The target is a (2Fe-2S)-binding protein from Actinomycetota.

Target sequence: MAASKVATLGELTDAVPHRVEVDGVPVCLVRFGDEVKAIHDTCSHQEWSLTDGGTVYGNEVECSLHGSAFDLDDGRPSSLPATRPIPTFAVEIDGDAVLLDVHAPTNDAPFPDH

Starting antibody Fv, with heavy (HC) and light (LC) chains each numbered sequentially: VH: EVQLQQSGPDLVKPGASVKISCKTSGYTFTDYAIHWVKQSHGKSLEWIGGIRPDRGGTSYNQKFKDKATMTVDKSSSTGYMELRSLTSEDSAVYYCTRFGKSPRPLIPFAYWGQGTLVTVSS VL: DIQMTQTTSSLSASLGDRVTITCSASQGNSKYFNWYQQKPDGTVKLLIYYASTLHSGVPSRFSGSGSGTDYSLTISNLEPEDIATYYCQQHLNNPFTFGGGTKLEIK

The two are predicted to dock like this:
Amino acid sequence: MAASKVATLGELTDAVPHRVEVDGVPVCLVRFGDEVKAIHDTCSHQEWSLTDGGTVYGNEVECSLHGSAFDLDDGRPSSLPATRPIPTFAVEIDGDAVLLDVHAPTNDAPFPDH
Amino acid sequence: EVQLQQSGPDLVKPGASVKISCKTSGYTFTDYAIHWVKQSHGKSLEWIGGIRPDRGGTSYNQKFKDKATMTVDKSSSTGYMELRSLTSEDSAVYYCTRFGKSPRPLIPFAYWGQGTLVTVSS
Amino acid sequence: DIQMTQTTSSLSASLGDRVTITCSASQGNSKYFNWYQQKPDGTVKLLIYYASTLHSGVPSRFSGSGSGTDYSLTISNLEPEDIATYYCQQHLNNPFTFGGGTKLEIK
Repeated sequence: MAASKVATLGELTDAVPHRVEVDGVPVCLVRFGDEVKAIHDTCSHQEWSLTDGGTVYGNEVECSLHGSAFDLDDGRPSSLPATRPIPTFAVEIDGDAVLLDVHAPTNDAPFPDH
Repeated sequence: EVQLQQSGPDLVKPGASVKISCKTSGYTFTDYAIHWVKQSHGKSLEWIGGIRPDRGGTSYNQKFKDKATMTVDKSSSTGYMELRSLTSEDSAVYYCTRFGKSPRPLIPFAYWGQGTLVTVSS
Repeated sequence: DIQMTQTTSSLSASLGDRVTITCSASQGNSKYFNWYQQKPDGTVKLLIYYASTLHSGVPSRFSGSGSGTDYSLTISNLEPEDIATYYCQQHLNNPFTFGGGTKLEIK
């Protein structure tokens, strides 16, 4: 499975969650300078979109529903009520292209909708 | 009862720094971010940023990234904001504020401190 | 940045009046939209969150409405303690932004 272009770097605002959909999988992208991190866009607590009002603090995205925050590197929640990690994805930058493969998550967290 | 009690007013000289405190009570300090808001005389409110106490992660308004530094002290349940290289443009009332809970969504800025007046004299 | 515009900076009304304060956002914000009251002494309180939900302890004469870019706060029966400045706010995206405020005075 090969990584595909999902965004351009220029369309991402630093530390603002950005939603893309890749092969039916919603992904939350967060840019930090010349890096981009990617996690599944669905909060594991009640399946709320992280990009729907979420706030970035440091290396975490806070869900706007009940305030669970998820680490952008390993997908683990740092606060209740969420207790389960969410899928993470490796991101490659090629020029201004943001590339990832949703079929190759970097952790073993289950995808929503089982 | 959720309370946010801020430090008293400061009169400071240009070029100096000031550190404002926000002592919290009535909740688990690490469960919620502390946010800071500026209000210049006769002007609207401006969001400065927020800090989550659990890991110290910050979210800044880019306008204030080089002016303000937010920190927390978990042992005293207190948030801090330091303003550096003060000019007359920094004279304002500064508020700390916290989100509240609701079934949907979080209630942003549900609880407010009383405000701290900072006056930068020339 | 999402700009919040309250075109009316000052408003006078009589006791018992129905008052409506409007606010527009430069972009749609999916109801991530609050209203605040700031009393003359500087005290700030949340009135309405998520565009239309009344915060606990706020009198039922306050209500909020709107969606997309256009929002309003209504006071259905103006009382003396409603002398204040009213601010709208969006919290969808960093930076969170406030309107310029509408100062309400009693005639």

All structures and binding effects described here are computed predictions, not experimental measurements.

Introducing HC Y32F is predicted to leave binding about the same. This CDR-H1 residue makes no steady contact with the target as either tyrosine or phenylalanine, so removing the hydroxyl appears to cost the interface nothing. The starting design remains the parent sequence, the best so far, on which the next variant is built.

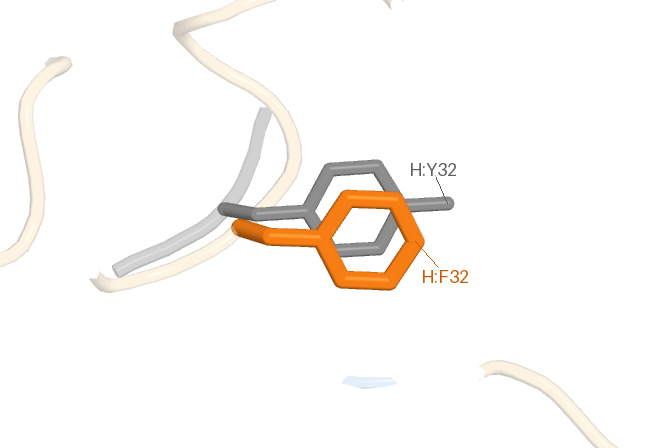
HC Y32F is shown with no target residue near enough to draw; close-ups color the old side chain gray, the new one orange and target residues blue. Throughout, dashed lines are the polar contacts of just the one model drawn; the discussion ignores those that don't recur across predictions.

Per the model, binding after LC Y32G moves downward. In CDR-L1, the tyrosine rests against target D52 and G53 and hydrogen-bonds to S64 and to both the side chain and backbone of D52. Glycine keeps none of these contacts. New packing between HC P105 and target L65 apparently fails to compensate, and the mutation is dropped.

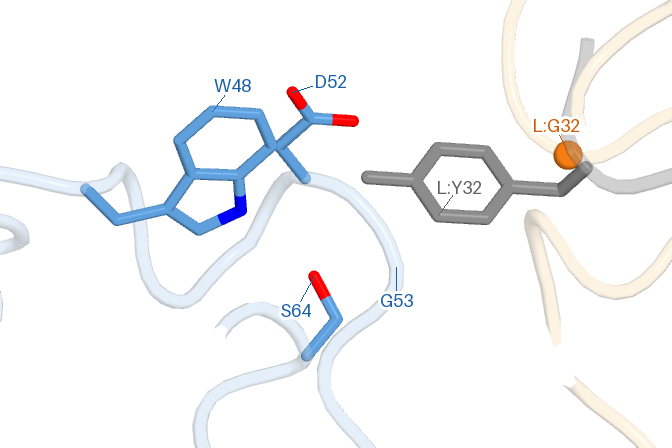
LC Y32G is shown with target W48, D52, G53 and S64.

What is modeled next is HC D54K, and it appears to enhance binding. The CDR-H2 aspartate holds a negative charge close to target E60. Lysine removes that pairing of like charges and forms a hydrogen bond to the backbone of target S78. Either effect may contribute, and a basic side chain plausibly suits this acidic patch. The variant becomes the parent sequence.

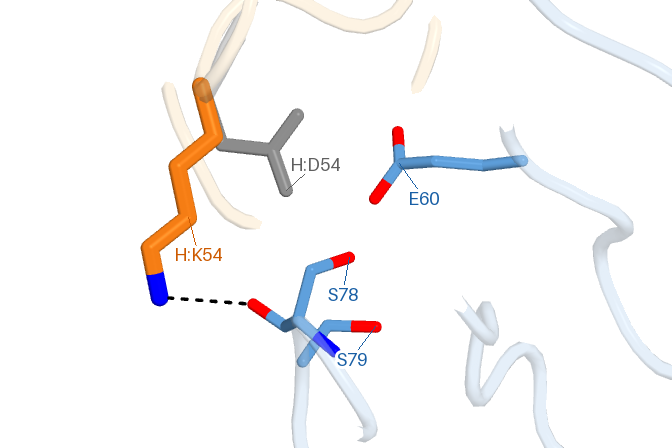
HC D54K is shown with target E60, S78 and S79.

Set against the parent sequence, HC G50L falls far short in predicted binding. The CDR-H2 glycine just grazes target Y57, and with leucine in its place the antibody cannot be positioned reliably on the target. There may be no room for a bulky side chain beside that ring, although no dependable structure confirms this. Glycine stays.

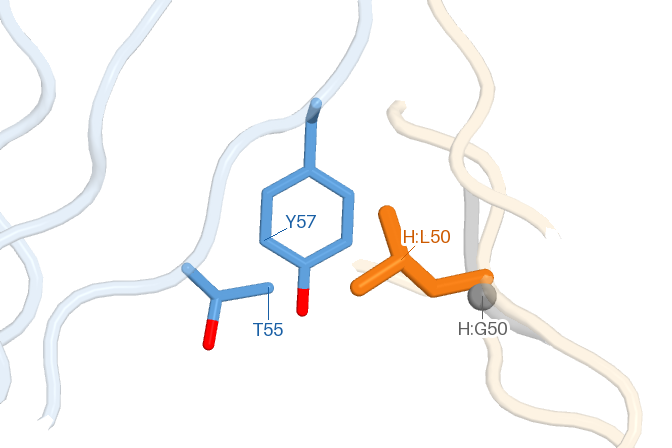
HC G50L is laid onto the earlier design's pose, beside target T55 and Y57.

Here HC G57H + HC R104Y + LC F96Y sharply lowers predicted binding. Each original residue touches the target only lightly, and each replacement engages more closely: HC H57 lies against target Y57, G58 and E60, HC Y104 meets L65, and LC Y96 hydrogen-bonds to T55. HC R52 also gains packing with target E62, and HC P103 a backbone hydrogen bond to H66.

However, HC R55 loses its salt bridge to target E60, and packing disappears between HC P105 and target W48 and between LC Y32 and target S64. The new contacts may come at the expense of more valuable ones, but no single mutation can be blamed. None is kept.

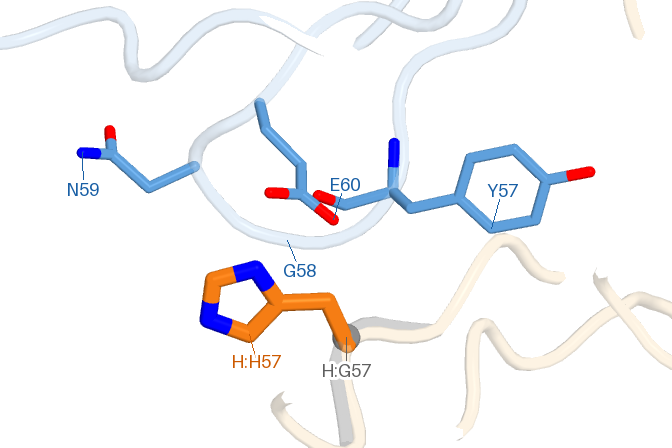
HC G57H is shown with target Y57, G58, N59 and E60.

The prediction for HC R104M is affinity-neutral. Arginine and methionine alike only brush target L65 and H66, which suggests that the charge at this CDR-H3 position contributes little. The parent sequence is unchanged.

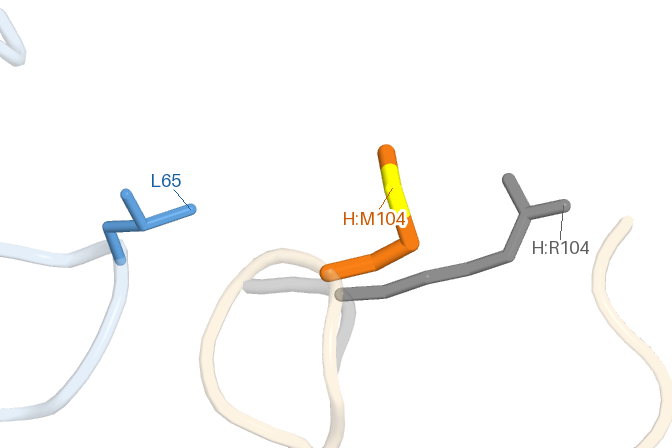
HC R104M is shown with target L65.

Introducing HC H35I + HC T58W + LC F96Q is expected to lower binding greatly. HC H35 packs against target Y57 and hydrogen-bonds to it, whereas the nonpolar isoleucine scarcely reaches it. HC W58 preserves threonine's main-chain hydrogen bond with target G58 but adds nothing for its bulk. LC Q96 gives up a faint contact with target T55, and LC Y32 separates from target S64. Weaker recognition of Y57 is a plausible cause, though the variant does not isolate it. The set is discarded.

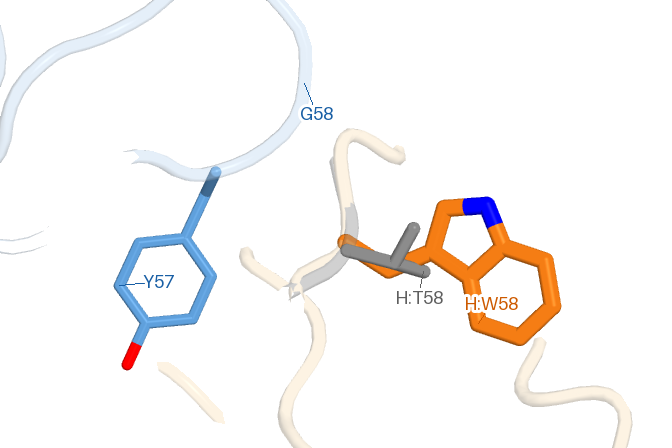
HC T58W is shown with target Y57 and G58.

Per the model, binding after HC R52N + LC L92Y + LC N93G drops steeply. HC R52 normally forms salt bridges with target E60 and E62, lies against Y57 and hydrogen-bonds to S79. In CDR-L3, LC L92 merely skims target G53 and G54, as LC N93 does V16. A short, neutral asparagine could hardly replace the arginine's network, but the variant yields no trustworthy complex, and the LC mutations may share responsibility. The parent sequence stands.

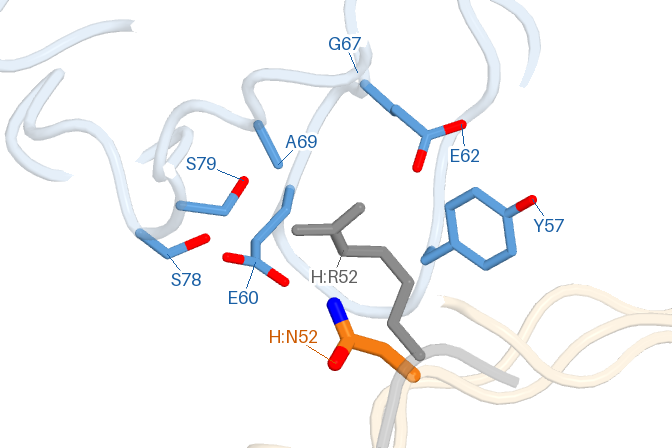
HC R52N is laid onto the earlier design's pose, among target residues including Y57, E60, E62 and S79.

The mutation modeled in this case is HC P105I, and it appears to strengthen binding. The CDR-H3 proline packs against target W48 and L65, while isoleucine makes only glancing contact with these and S64. HC P103 gains a backbone hydrogen bond to target H66, and HC L106 loses its packing there. These contacts do not readily explain the gain; freeing the backbone from the proline ring may let the loop settle differently. The mutation is carried forward.

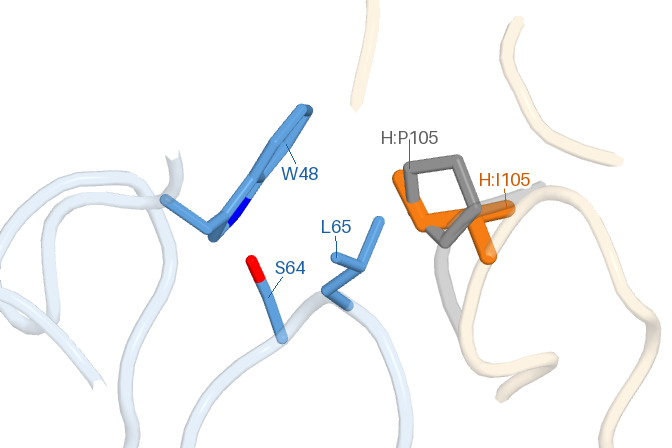
HC P105I is shown with target W48, S64 and L65.

Compared with the new parent sequence, LC Y32S is predicted to underperform. Serine keeps a hydroxyl but seems too short to use it as tyrosine does, and the contacts with target D52, G53 and S64 shrink to a light touch on D52. CDR-H3 gains contacts with target L65 and H66, while HC L106 loses its packing with E62 and its main-chain bond to S64. The variant is set aside.

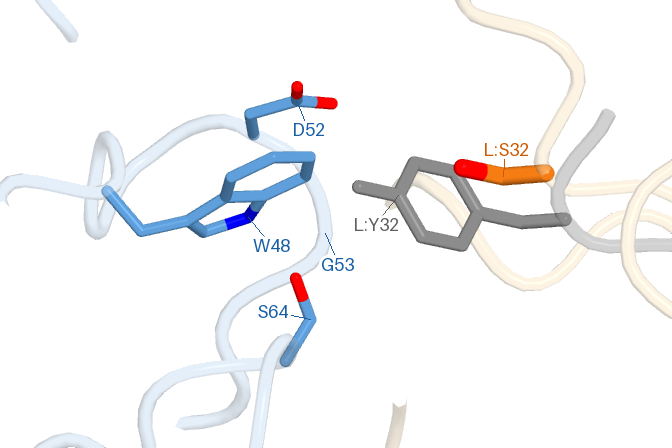
LC Y32S is shown with target W48, D52, G53 and S64.

Here HC K101R keeps predicted binding steady. The CDR-H3 lysine has no lasting target contact, while arginine reaches the backbone of target H66 with a hydrogen bond. The cost of ordering and desolvating a flexible side chain may offset that bond. Lysine is retained.

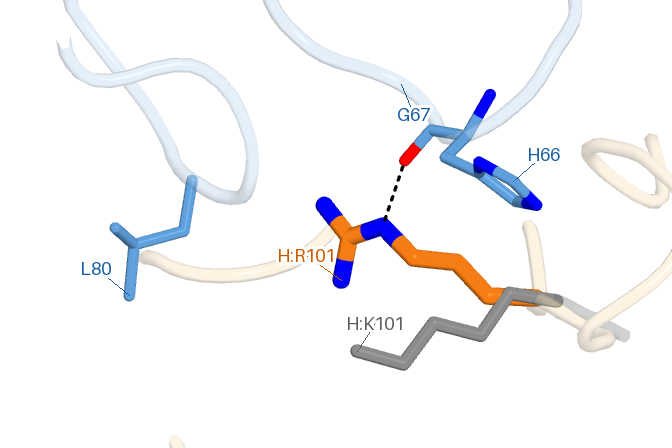
HC K101R is shown with target H66, G67 and L80.

The computed effect of HC Y32F + HC P103E + HC L106A is affinity-reducing. HC F32 remains out of contact, and HC E103 keeps proline's backbone hydrogen bond to target H66. HC A106 preserves the main-chain bonds with target S64 and L65 but loses leucine's packing against E62, S64 and G67, while HC I105 gains packing with L65. The shortened side chain is a likely cause, although the glutamate could also be unfavorable near an acidic target. None of these mutations is adopted.

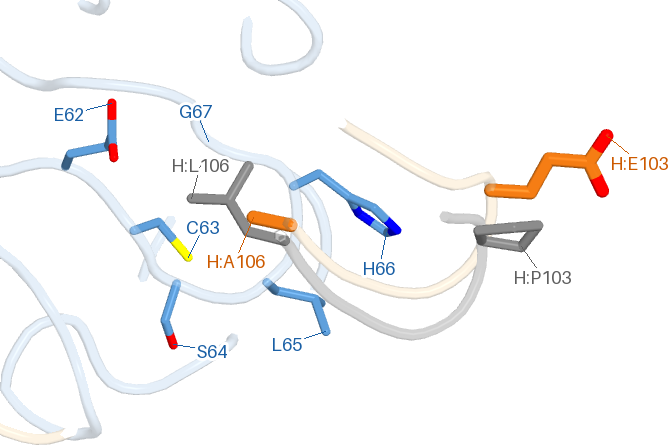
HC L106A + HC P103E is shown with target E62 through G67.

Introducing HC R104Y is expected to leave binding intact. Like arginine, tyrosine only grazes target L65 and H66. Together with the methionine result, this suggests a tolerant position at the edge of the interface. The parent sequence keeps arginine.

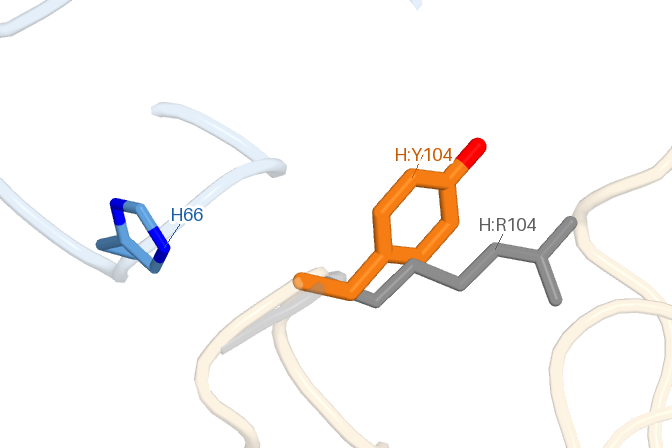
HC R104Y is shown with target H66.

Per the model, binding after HC S102G + LC Y32H + LC P95Q moves upward. LC H32 keeps tyrosine's hydrogen bonds to target D52 and its packing against D52 and G53, though it loses S64. HC G102 brushes target H66 as serine did, and LC position 95 has no steady contact before or after.

Elsewhere, LC H91 now packs against target G53 and hydrogen-bonds to its backbone, HC L106 trades packing with target E62 for H66, and HC P103 loses its bond to H66. A smaller ring or more pliable loops may permit this adjustment, but the credit belongs to the set, which is carried forward whole.

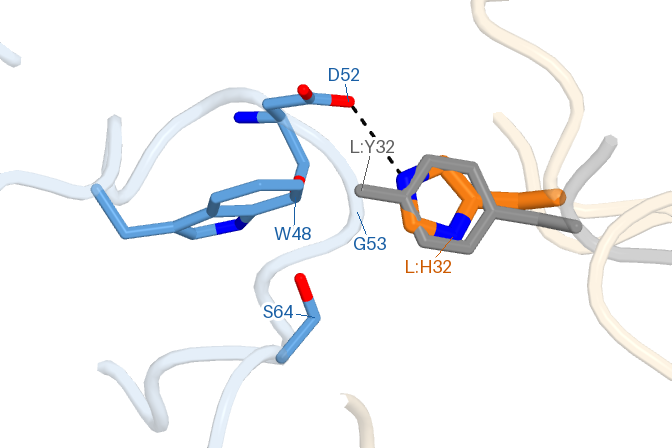
LC Y32H is shown with target W48, D52, G53 and S64.

The best design overall carries HC D54K + HC S102G + HC P105I + LC Y32H + LC P95Q. It is predicted to bind far better than the starting antibody, with a confidently modeled interface.

Final sequence: VH: EVQLQQSGPDLVKPGASVKISCKTSGYTFTDYAIHWVKQSHGKSLEWIGGIRPKRGGTSYNQKFKDKATMTVDKSSSTGYMELRSLTSEDSAVYYCTRFGKGPRILIPFAYWGQGTLVTVSS VL: DIQMTQTTSSLSASLGDRVTITCSASQGNSKHFNWYQQKPDGTVKLLIYYASTLHSGVPSRFSGSGSGTDYSLTISNLEPEDIATYYCQQHLNNQFTFGGGTKLEIK

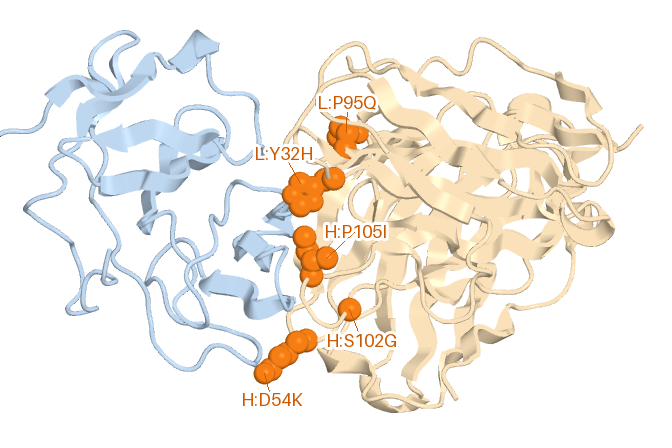
The whole final complex is shown with the target in pale blue, the binder in pale orange and side chains that differ from the start as orange spheres.

The predictions favor a binder that surrounds target Y57 with HC A33, H35, R52 and S59, with glycine retained at HC 50. The acidic patch of target E60, E62 and D71 suits a basic CDR-H2, with arginines at HC 52 and 55 for salt bridges and lysine rather than aspartate at HC 54. Target D52 and G53 favor a hydrogen-bonding ring at LC 32, either tyrosine or, with its accompanying mutations, histidine, supported by LC H91. In CDR-H3, the preferred arrangement places isoleucine at HC 105 beside target W48 and leucine at HC 106 along target S64 to G67, while HC 104 accepts varied side chains.

The predictions argue against bulk at HC 50, negative charge beside target E60 and small residues at LC 32. They also disfavor combinations that remove HC H35 or R52, or that gain peripheral contacts while disturbing established ones.